# Mutating a nanobody against a thioredoxin

The target is thioredoxin from Opitutaceae.

Target sequence: MESTSSLVSHATVADFASVALDASADRLVLVDFWAGWCGPCKAMSPVLDEIASTHPDTVKVVKVDVDSEQKLALDHGIRALPTLLLIKDRAVVKQLVGLQSAAAISEAVAAA

Starting nanobody, numbered sequentially like the target: EVQLVESGGGLVQAGGSLRLSCVASGITSGLLGVAWYRQPPGNERDWVATIFSKGTLYADSVKGRFTVSRDNAKNTLYLQMNSLEPEDTATYYCWDMHNFIWGQGTLVTVSS

The predicted pose of the binder on its target:
Amino acid sequence: MESTSSLVSHATVADFASVALDASADRLVLVDFWAGWCGPCKAMSPVLDEIASTHPDTVKVVKVDVDSEQKLALDHGIRALPTLLLIKDRAVVKQLVGLQSAAAISEAVAAA
Amino acid sequence: EVQLVESGGGLVQAGGSLRLSCVASGITSGLLGVAWYRQPPGNERDWVATIFSKGTLYADSVKGRFTVSRDNAKNTLYLQMNSLEPEDTATYYCWDMHNFIWGQGTLVTVSS
Repeated sequence: MESTSSLVSHATVADFASVALDASADRLVLVDFWAGWCGPCKAMSPVLDEIASTHPDTVKVVKVDVDSEQKLALDHGIRALPTLLLIKDRAVVKQLVGLQSAAAISEAVAAA
Repeated sequence: EVQLVESGGGLVQAGGSLRLSCVASGITSGLLGVAWYRQPPGNERDWVATIFSKGTLYADSVKGRFTVSRDNAKNTLYLQMNSLEPEDTATYYCWDMHNFIWGQGTLVTVSS
């Protein structure tokens, strides 16, 4: 079984630049802002896991728990959950707000 | 269905205090991810504070003067506003960041 832990990372304010921004030079990075009390966030998590596992060379998923990383969420202007940022070459190229289907995320990834 | 209803607004003199209430129905998250916003006359809505499980985040303009609390038994979020200034005059709203629901607002007028 291929481990999804290397394809999905959890970021803090301390390591976000490395695990998301620097990594975005090599793969499209999907940054998922979520919280444990957020039902729609939990519904989206397995969709992101599957996208990461089916595109391991081109997509990386980074998760940010806004309850733990309030400053990081504030700095990125996160006002709604879930919010998915698509990052390429250290720049946000797309923002998806709210629960997203696998098809919607896949289309955004393909267009990026 | 999720509904948020604000109350407690009114006219208060500068230096005074006021407590706003936000009664939620249909929320199962214990009011986590519910925020206060305010809209001064003729301006955009400004973020005031958001309650998370690990603490409450405040805008710099209200830090030290405003305090958020909750009563989960009554599904009510409170905003205690102290040392009020005329610049605090606004319609105050609750926002649920993962259900995407605004309340109708309650007007606070601070006179000099």

All structures and effects on binding described here came from computation, not from experiment.

1. The mutation F52S replaced the binder's Phe52, a CDR2 residue that rested against the target's Trp37, Val66, Asp67 and Gln70. With serine here, engagement with the target was predicted to be severely impaired. The mutant could not be placed reliably on the target, probably because serine left most of the ring's space empty.

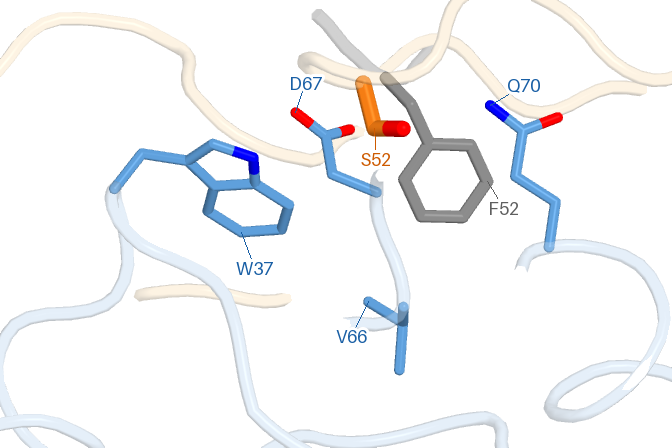
F52S overlaid on the earlier pose near Trp37, Val66, Asp67 and Gln70, with the old side chain gray, the new one orange and target residues blue. Only one of the repeated predictions is pictured each time, with dashes for its possible hydrogen bonds; some don't hold up in repeat predictions, and the text doesn't count them.

2. S53Y changed the neighboring Ser53, which made two hydrogen bonds to the target's Asp67, one involving backbone. Predicted affinity was greatly diminished relative to the current lead, still the starting design. No dependable binding arrangement emerged. Tyrosine also has a hydroxyl, but likely held it too far out to reach the aspartate.

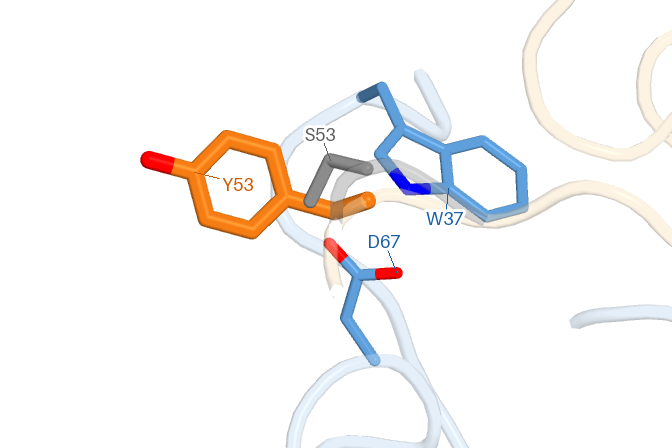
S53Y overlaid on the earlier pose, beside the target's Trp37 and Asp67.

3. The F52N mutant put an amide in place of the ring that touched the target's Trp37, Val66, Asp67 and Gln70. It was predicted to be much the weaker binder, and its position on the target was uncertain. Although larger than serine, asparagine presumably offered too little nonpolar surface for the tryptophan and valine.

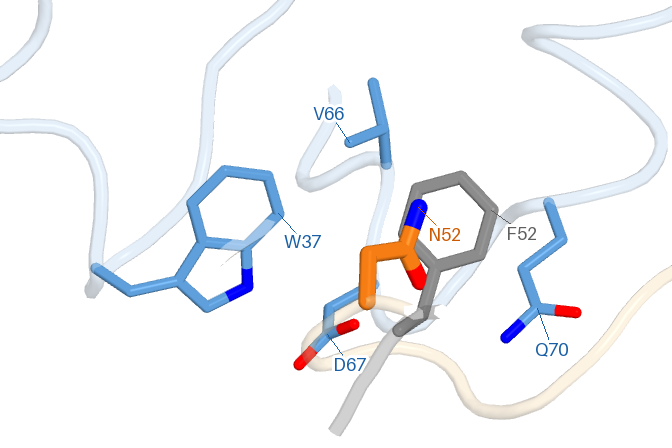
F52N overlaid on the earlier pose, among the target's Trp37, Val66, Asp67 and Gln70.

4. F100R altered CDR3, where the binder's Phe100 lay against the target's Ala80, Val97 and Gly98. The mutation was expected to weaken binding. Arginine kept only the Ala80 contact, while the binder's framework Tyr37 gained one with the target's Arg79. A charged, flexible side chain may have been a poor cover for this nonpolar patch.

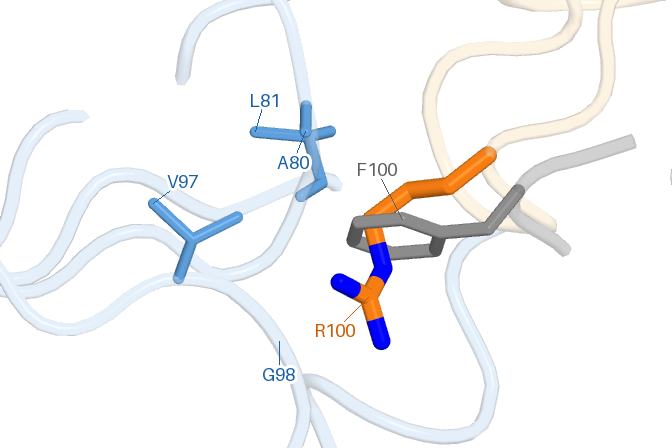
F100R near the target's Ala80, Leu81, Val97 and Gly98.

5. L32P replaced the CDR1 leucine that leaned on the target's Trp37. After this mutation, the binder was predicted to hold on far more loosely than the current lead. Modelling gave no trustworthy complex. Proline shortens the side chain's reach and restricts the backbone, and either effect could have disturbed the loop's fit against the tryptophan.

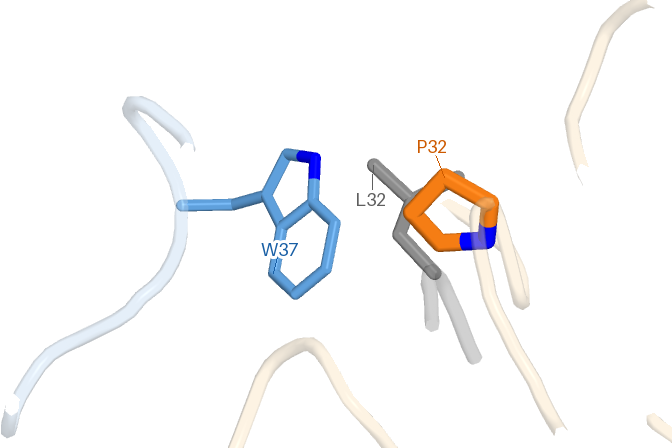
L32P beside the target's Trp37.

6. N99R changed the binder's Asn99, a CDR3 residue with no consistent contact with the target. Predicted binding rose, and this mutant became the current lead. Arginine made no lasting contact either, so the contacts did not explain the gain. An effect on loop shape or overall charge was possible.

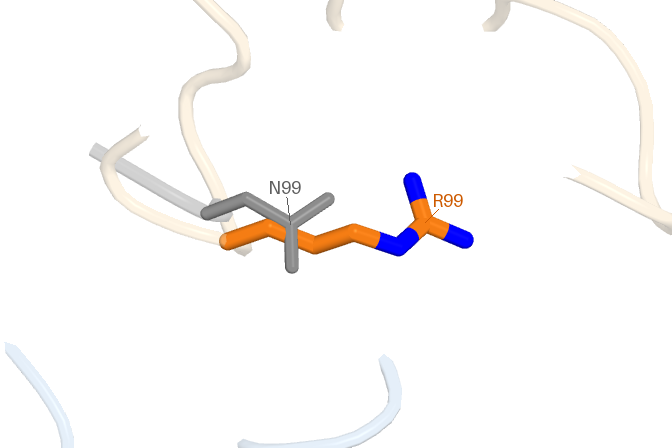
N99R, with no target residue near enough to be drawn.

7. L32Y put an aromatic ring where the binder's leucine met the target's Trp37. With tyrosine here, engagement was predicted to be enhanced, and the mutation joined N99R in the current lead. Tyr32 kept the Trp37 contact, and the binder's Lys54 gained one with the target's Asp67. The broad, flat side chain may have matched the indole ring better than leucine did.

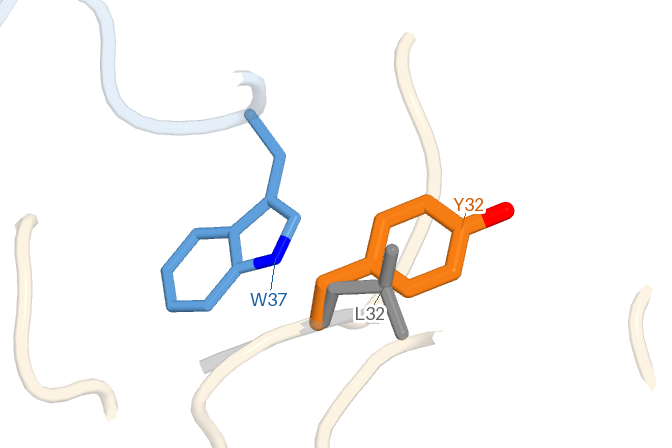
L32Y beside the target's Trp37.

8. F52Y added a hydroxyl to the binder's ring that sat among the target's Trp37, Val66, Asp67 and Gln70. Computed affinity fell far below that of the current lead, and no reliable placement was found. In these surroundings there may have been no room or hydrogen-bond partner for the extra oxygen.

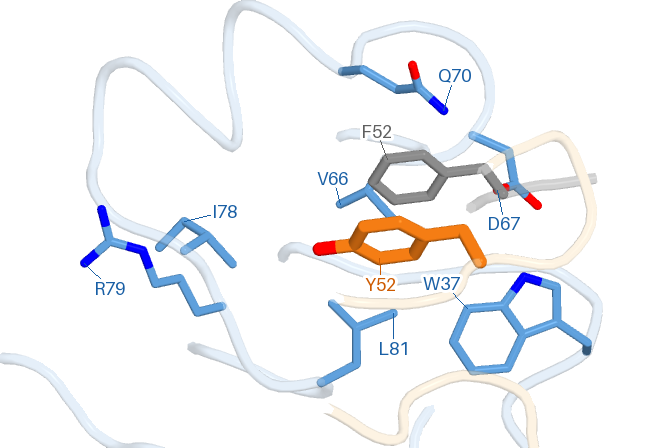
F52Y with nearby target residues, including Trp37, Val66, Asp67 and Gln70.

9. The F52W mutant, built from the current lead, offered a two-ring side chain to the same four target residues. It was predicted to be by far the weaker binder, with no well-defined seat on the target. The indole was probably too bulky, suggesting that shape mattered here as well as aromatic character.

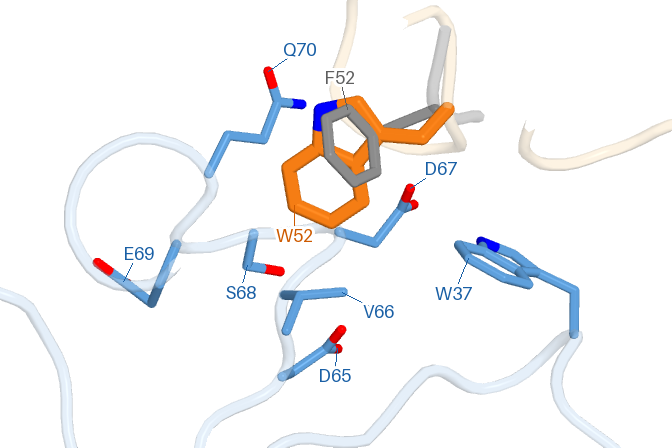
F52W overlaid on the earlier pose, near the target's Trp37 and the stretch from Asp65 to Gln70.

10. This mutant combined V34M, F52Y and H98V. In the binder, Val34 of CDR1 had no regular target contact, Phe52 had its four partners, and His98 of CDR3 touched the target's Trp37 and Cys38. Together the mutations were expected to leave binding about as it was, and they were not kept. Met34 stayed out of contact, Tyr52 retained all partners but Asp67, and Val98 added the target's Pro40. Elsewhere, the binder's Tyr37 met Arg79, its Lys54 formed a backbone hydrogen bond to Asp67, and its Met97 lost Trp37. Since F52Y alone had fared so poorly, one or both companion mutations apparently compensated for it.

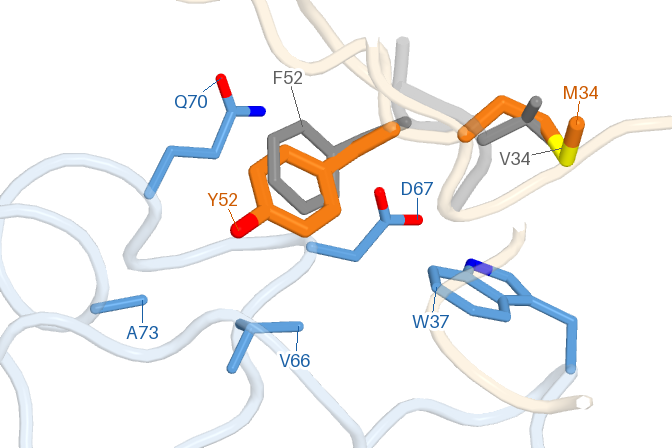
F52Y and V34M near the target's Trp37, Val66, Asp67, Gln70 and Ala73.

11. Y32L, S53L and F100K were made together, replacing binder residues that had engaged the target's Trp37, its Asp67, and its Ala80, Val97 and Gly98, respectively. Afterward, the predicted hold was much looser than the current lead's, and the complex could not be modelled with confidence. The mutant undid an earlier gain, removed a hydroxyl beside Asp67 and put a charge at a nonpolar patch. The share of each was unknown.

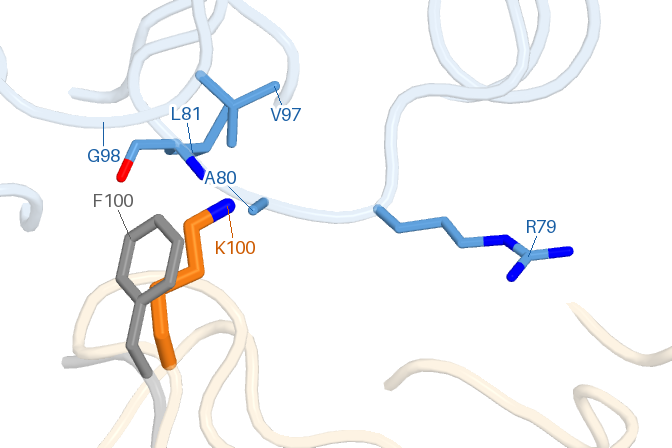
F100K overlaid on the earlier pose, near the target's Arg79, Ala80, Leu81, Val97 and Gly98.

12. G55S gave a side chain to the binder's Gly55, a CDR2 residue that only grazed the target's Gln70. Predicted binding dropped sharply, and the mutant found no clear position on the target. So faint a contact hardly explained this. Glycine may have allowed a backbone turn that serine could not easily adopt.

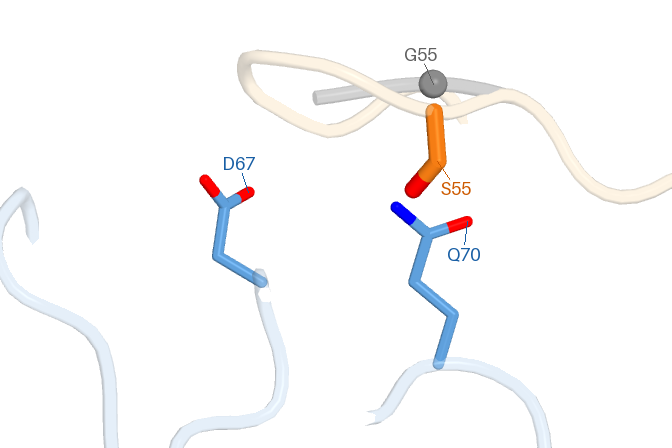
G55S overlaid on the earlier pose, beside the target's Asp67 and Gln70.

13. Y32F removed the hydroxyl from the binder's tyrosine lying against the target's Trp37. With phenylalanine here, engagement was predicted to be impaired. The ring still touched Trp37, and the binder's Tyr37 gained contact with the target's Arg79. The hydroxyl therefore seemed to contribute, although no hydrogen bond to the target accounted for it.

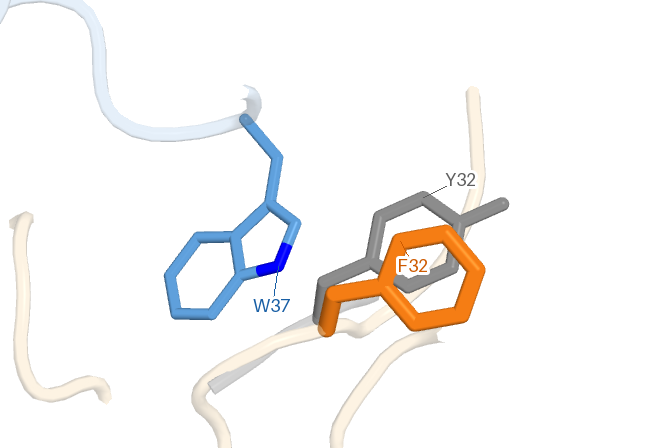
Y32F beside the target's Trp37.

14. F100N substituted a short amide for the binder's ring over the target's Ala80, Val97 and Gly98. Predicted affinity was greatly diminished against the current lead, and no credible complex resulted. Asparagine may have been too short and polar to preserve even the Ala80 contact that arginine had kept.

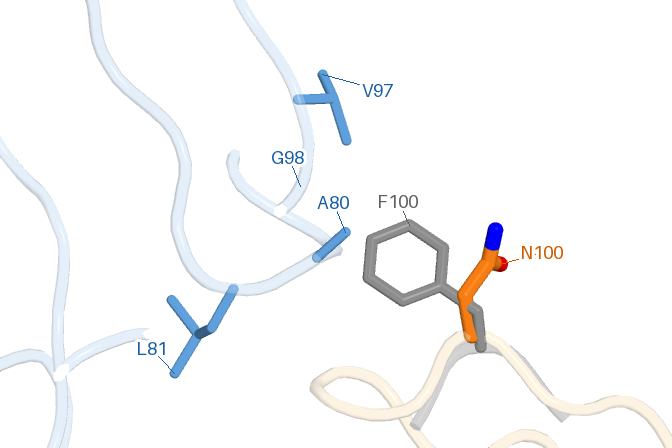
F100N near the target's Ala80, Leu81, Val97 and Gly98.

15. A mutant carrying W95E, M97F and H98F was built from the current lead. The binder's Trp95 had hydrogen-bonded to the backbone of the target's Arg79. Its Met97 had touched Trp37, Arg79, Ala80 and Leu81, with a backbone-to-backbone hydrogen bond to Leu81, and its His98 had touched Trp37 and Cys38. The mutant was predicted to be much the weaker binder and could not be positioned reliably. Loss of the indole's hydrogen bond and crowding by the new rings were both plausible, but no single mutation could be blamed.

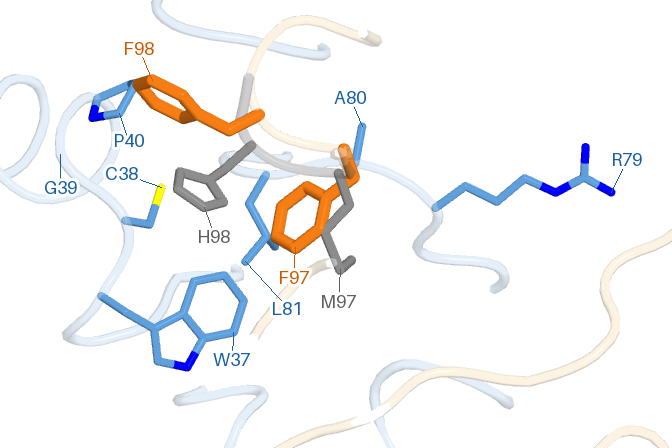
M97F and H98F overlaid on the earlier pose, near the target's Trp37 to Pro40 and Arg79 to Leu81.

16. V34M, H98V and F100Q were combined next. The binder's Val34 had lacked a regular partner, His98 had met the target's Trp37 and Cys38, and Phe100 had covered Ala80, Val97 and Gly98. The set was expected to improve binding, and all three mutations entered the current lead. Met34 remained out of contact, Val98 reached Pro40 as well as Trp37 and Cys38, and Gln100 touched only Ala80. As in mutant 10, the binder gained the Tyr37 contact with Arg79 and the Lys54 backbone hydrogen bond to Asp67, while its Met97 lost Trp37. Valine's nonpolar fit against proline may have helped, but none of the three was tested alone.

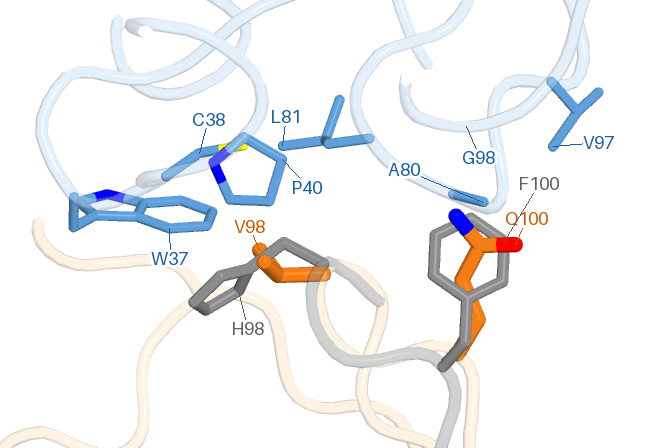
H98V and F100Q near the target's Trp37, Cys38, Pro40, Ala80, Val97 and Gly98.

17. L57F enlarged the binder's CDR2 leucine that rested on Gln70 and Leu74 in a target helix. After this mutation, the predicted hold was far looser than the current lead's. Phe57 kept only Gln70. The binder also lost the Phe52 contact with Asp67, the Lys54 hydrogen bond to Ser68 and the Met97 contact with Leu81. Such scattered losses suggested that the rigid ring had shifted the binder on the target.

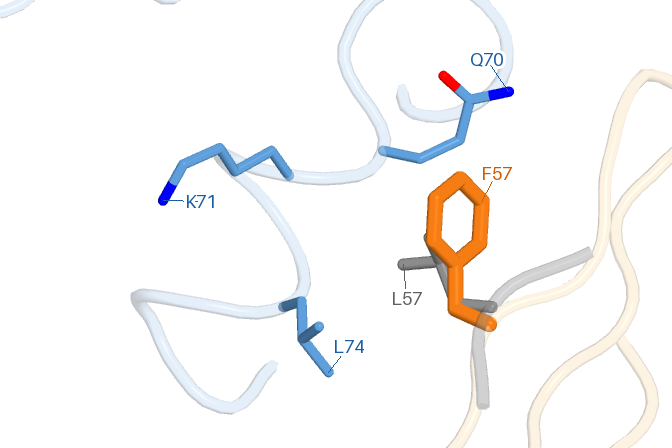
L57F beside the target's Gln70, Lys71 and Leu74.

18. S53T added a methyl group to the binder's serine that made two hydrogen bonds to the target's Asp67. Predicted binding stayed about level, and the current lead kept serine. Thr53 preserved both bonds and touched the target's Trp37, while the binder's Lys54 gained a backbone hydrogen bond to Gln70. Threonine probably served because its hydroxyl lay equally close to the backbone. The extra contacts brought no evident benefit.

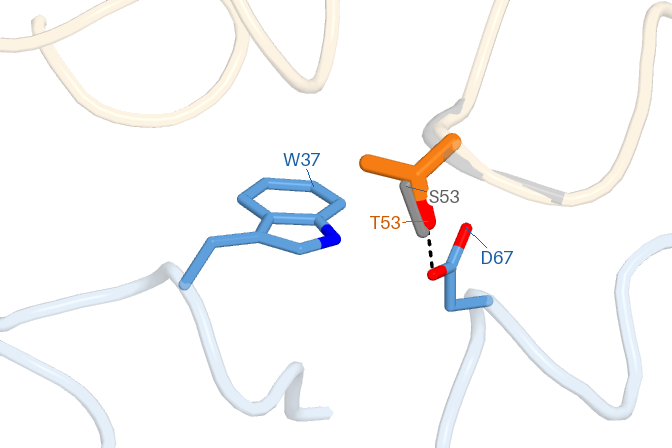
S53T beside the target's Trp37 and Asp67.

19. G33I introduced a branched side chain at the binder's Gly33, a CDR1 residue that just brushed the target's Trp37. With isoleucine here, engagement was predicted to be severely impaired, and no dependable complex was obtained. The glycine had likely left space that the tryptophan or neighboring binder residues needed.

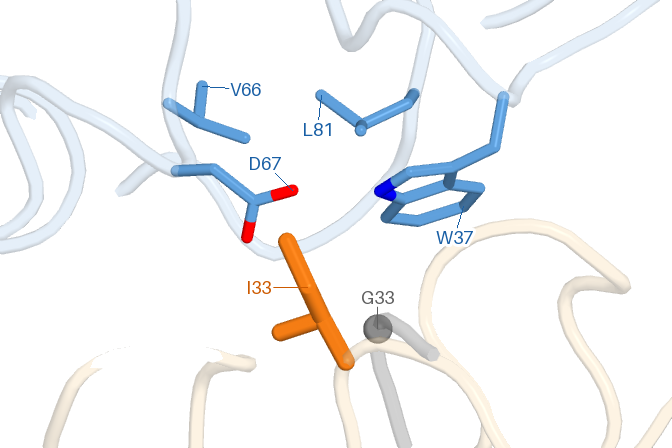
G33I overlaid on the earlier pose, near the target's Trp37, Val66, Asp67 and Leu81.

The best design overall was mutant 16, carrying L32Y, V34M, H98V, N99R and F100Q. It was predicted to bind far better than the starting nanobody, and its interface was modelled with confidence.

Final sequence: EVQLVESGGGLVQAGGSLRLSCVASGITSGLYGMAWYRQPPGNERDWVATIFSKGTLYADSVKGRFTVSRDNAKNTLYLQMNSLEPEDTATYYCWDMVRQIWGQGTLVTVSS

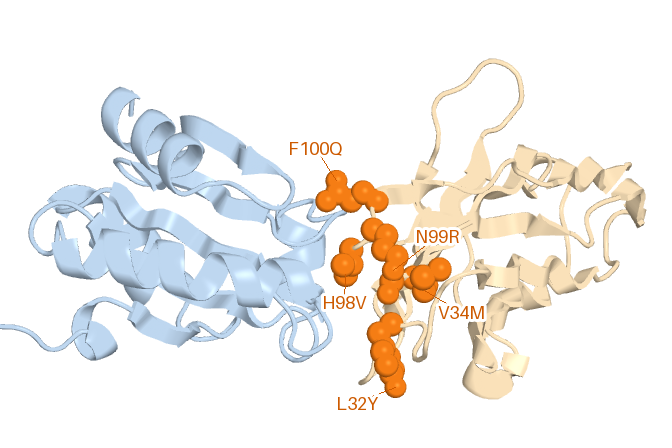
The final complex, with the target pale blue, the binder pale orange and side chains that differ from the start shown as orange spheres.

Against this thioredoxin, the predictions favored a binder that surrounded the target's Trp37 with closely fitting side chains. Tyrosine did best at binder position 32. Phenylalanine did best at 52, where it also reached Val66, Asp67 and Gln70, and tyrosine was tolerated there only alongside other mutations. The target's Asp67 and Ser68 were served by a small hydroxyl residue at 53, serine or threonine, and by the binder's Lys54. The helix bearing Gln70 and Leu74 suited leucine at 57, with the binder's Trp47 also against Leu74.

The target's loop from Arg79 to Leu81 was held by the binder's Trp95 and Met97, through hydrogen bonds to its backbone and methionine packing, although neither residue was varied alone. The binder's Tyr37 also met Arg79, but that contact appeared in lower-ranked mutants too. Met34, Val98 and Gln100 were favored as a set, and Arg99 helped without a steady contact.

The predictions argued against small polar residues or tryptophan at binder position 52, proline at 32, tyrosine at 53, phenylalanine at 57, and arginine or asparagine at 100. They also favored leaving the binder's Gly33 and Gly55 in place, since the one replacement tried at each was very costly even though both scarcely met the target.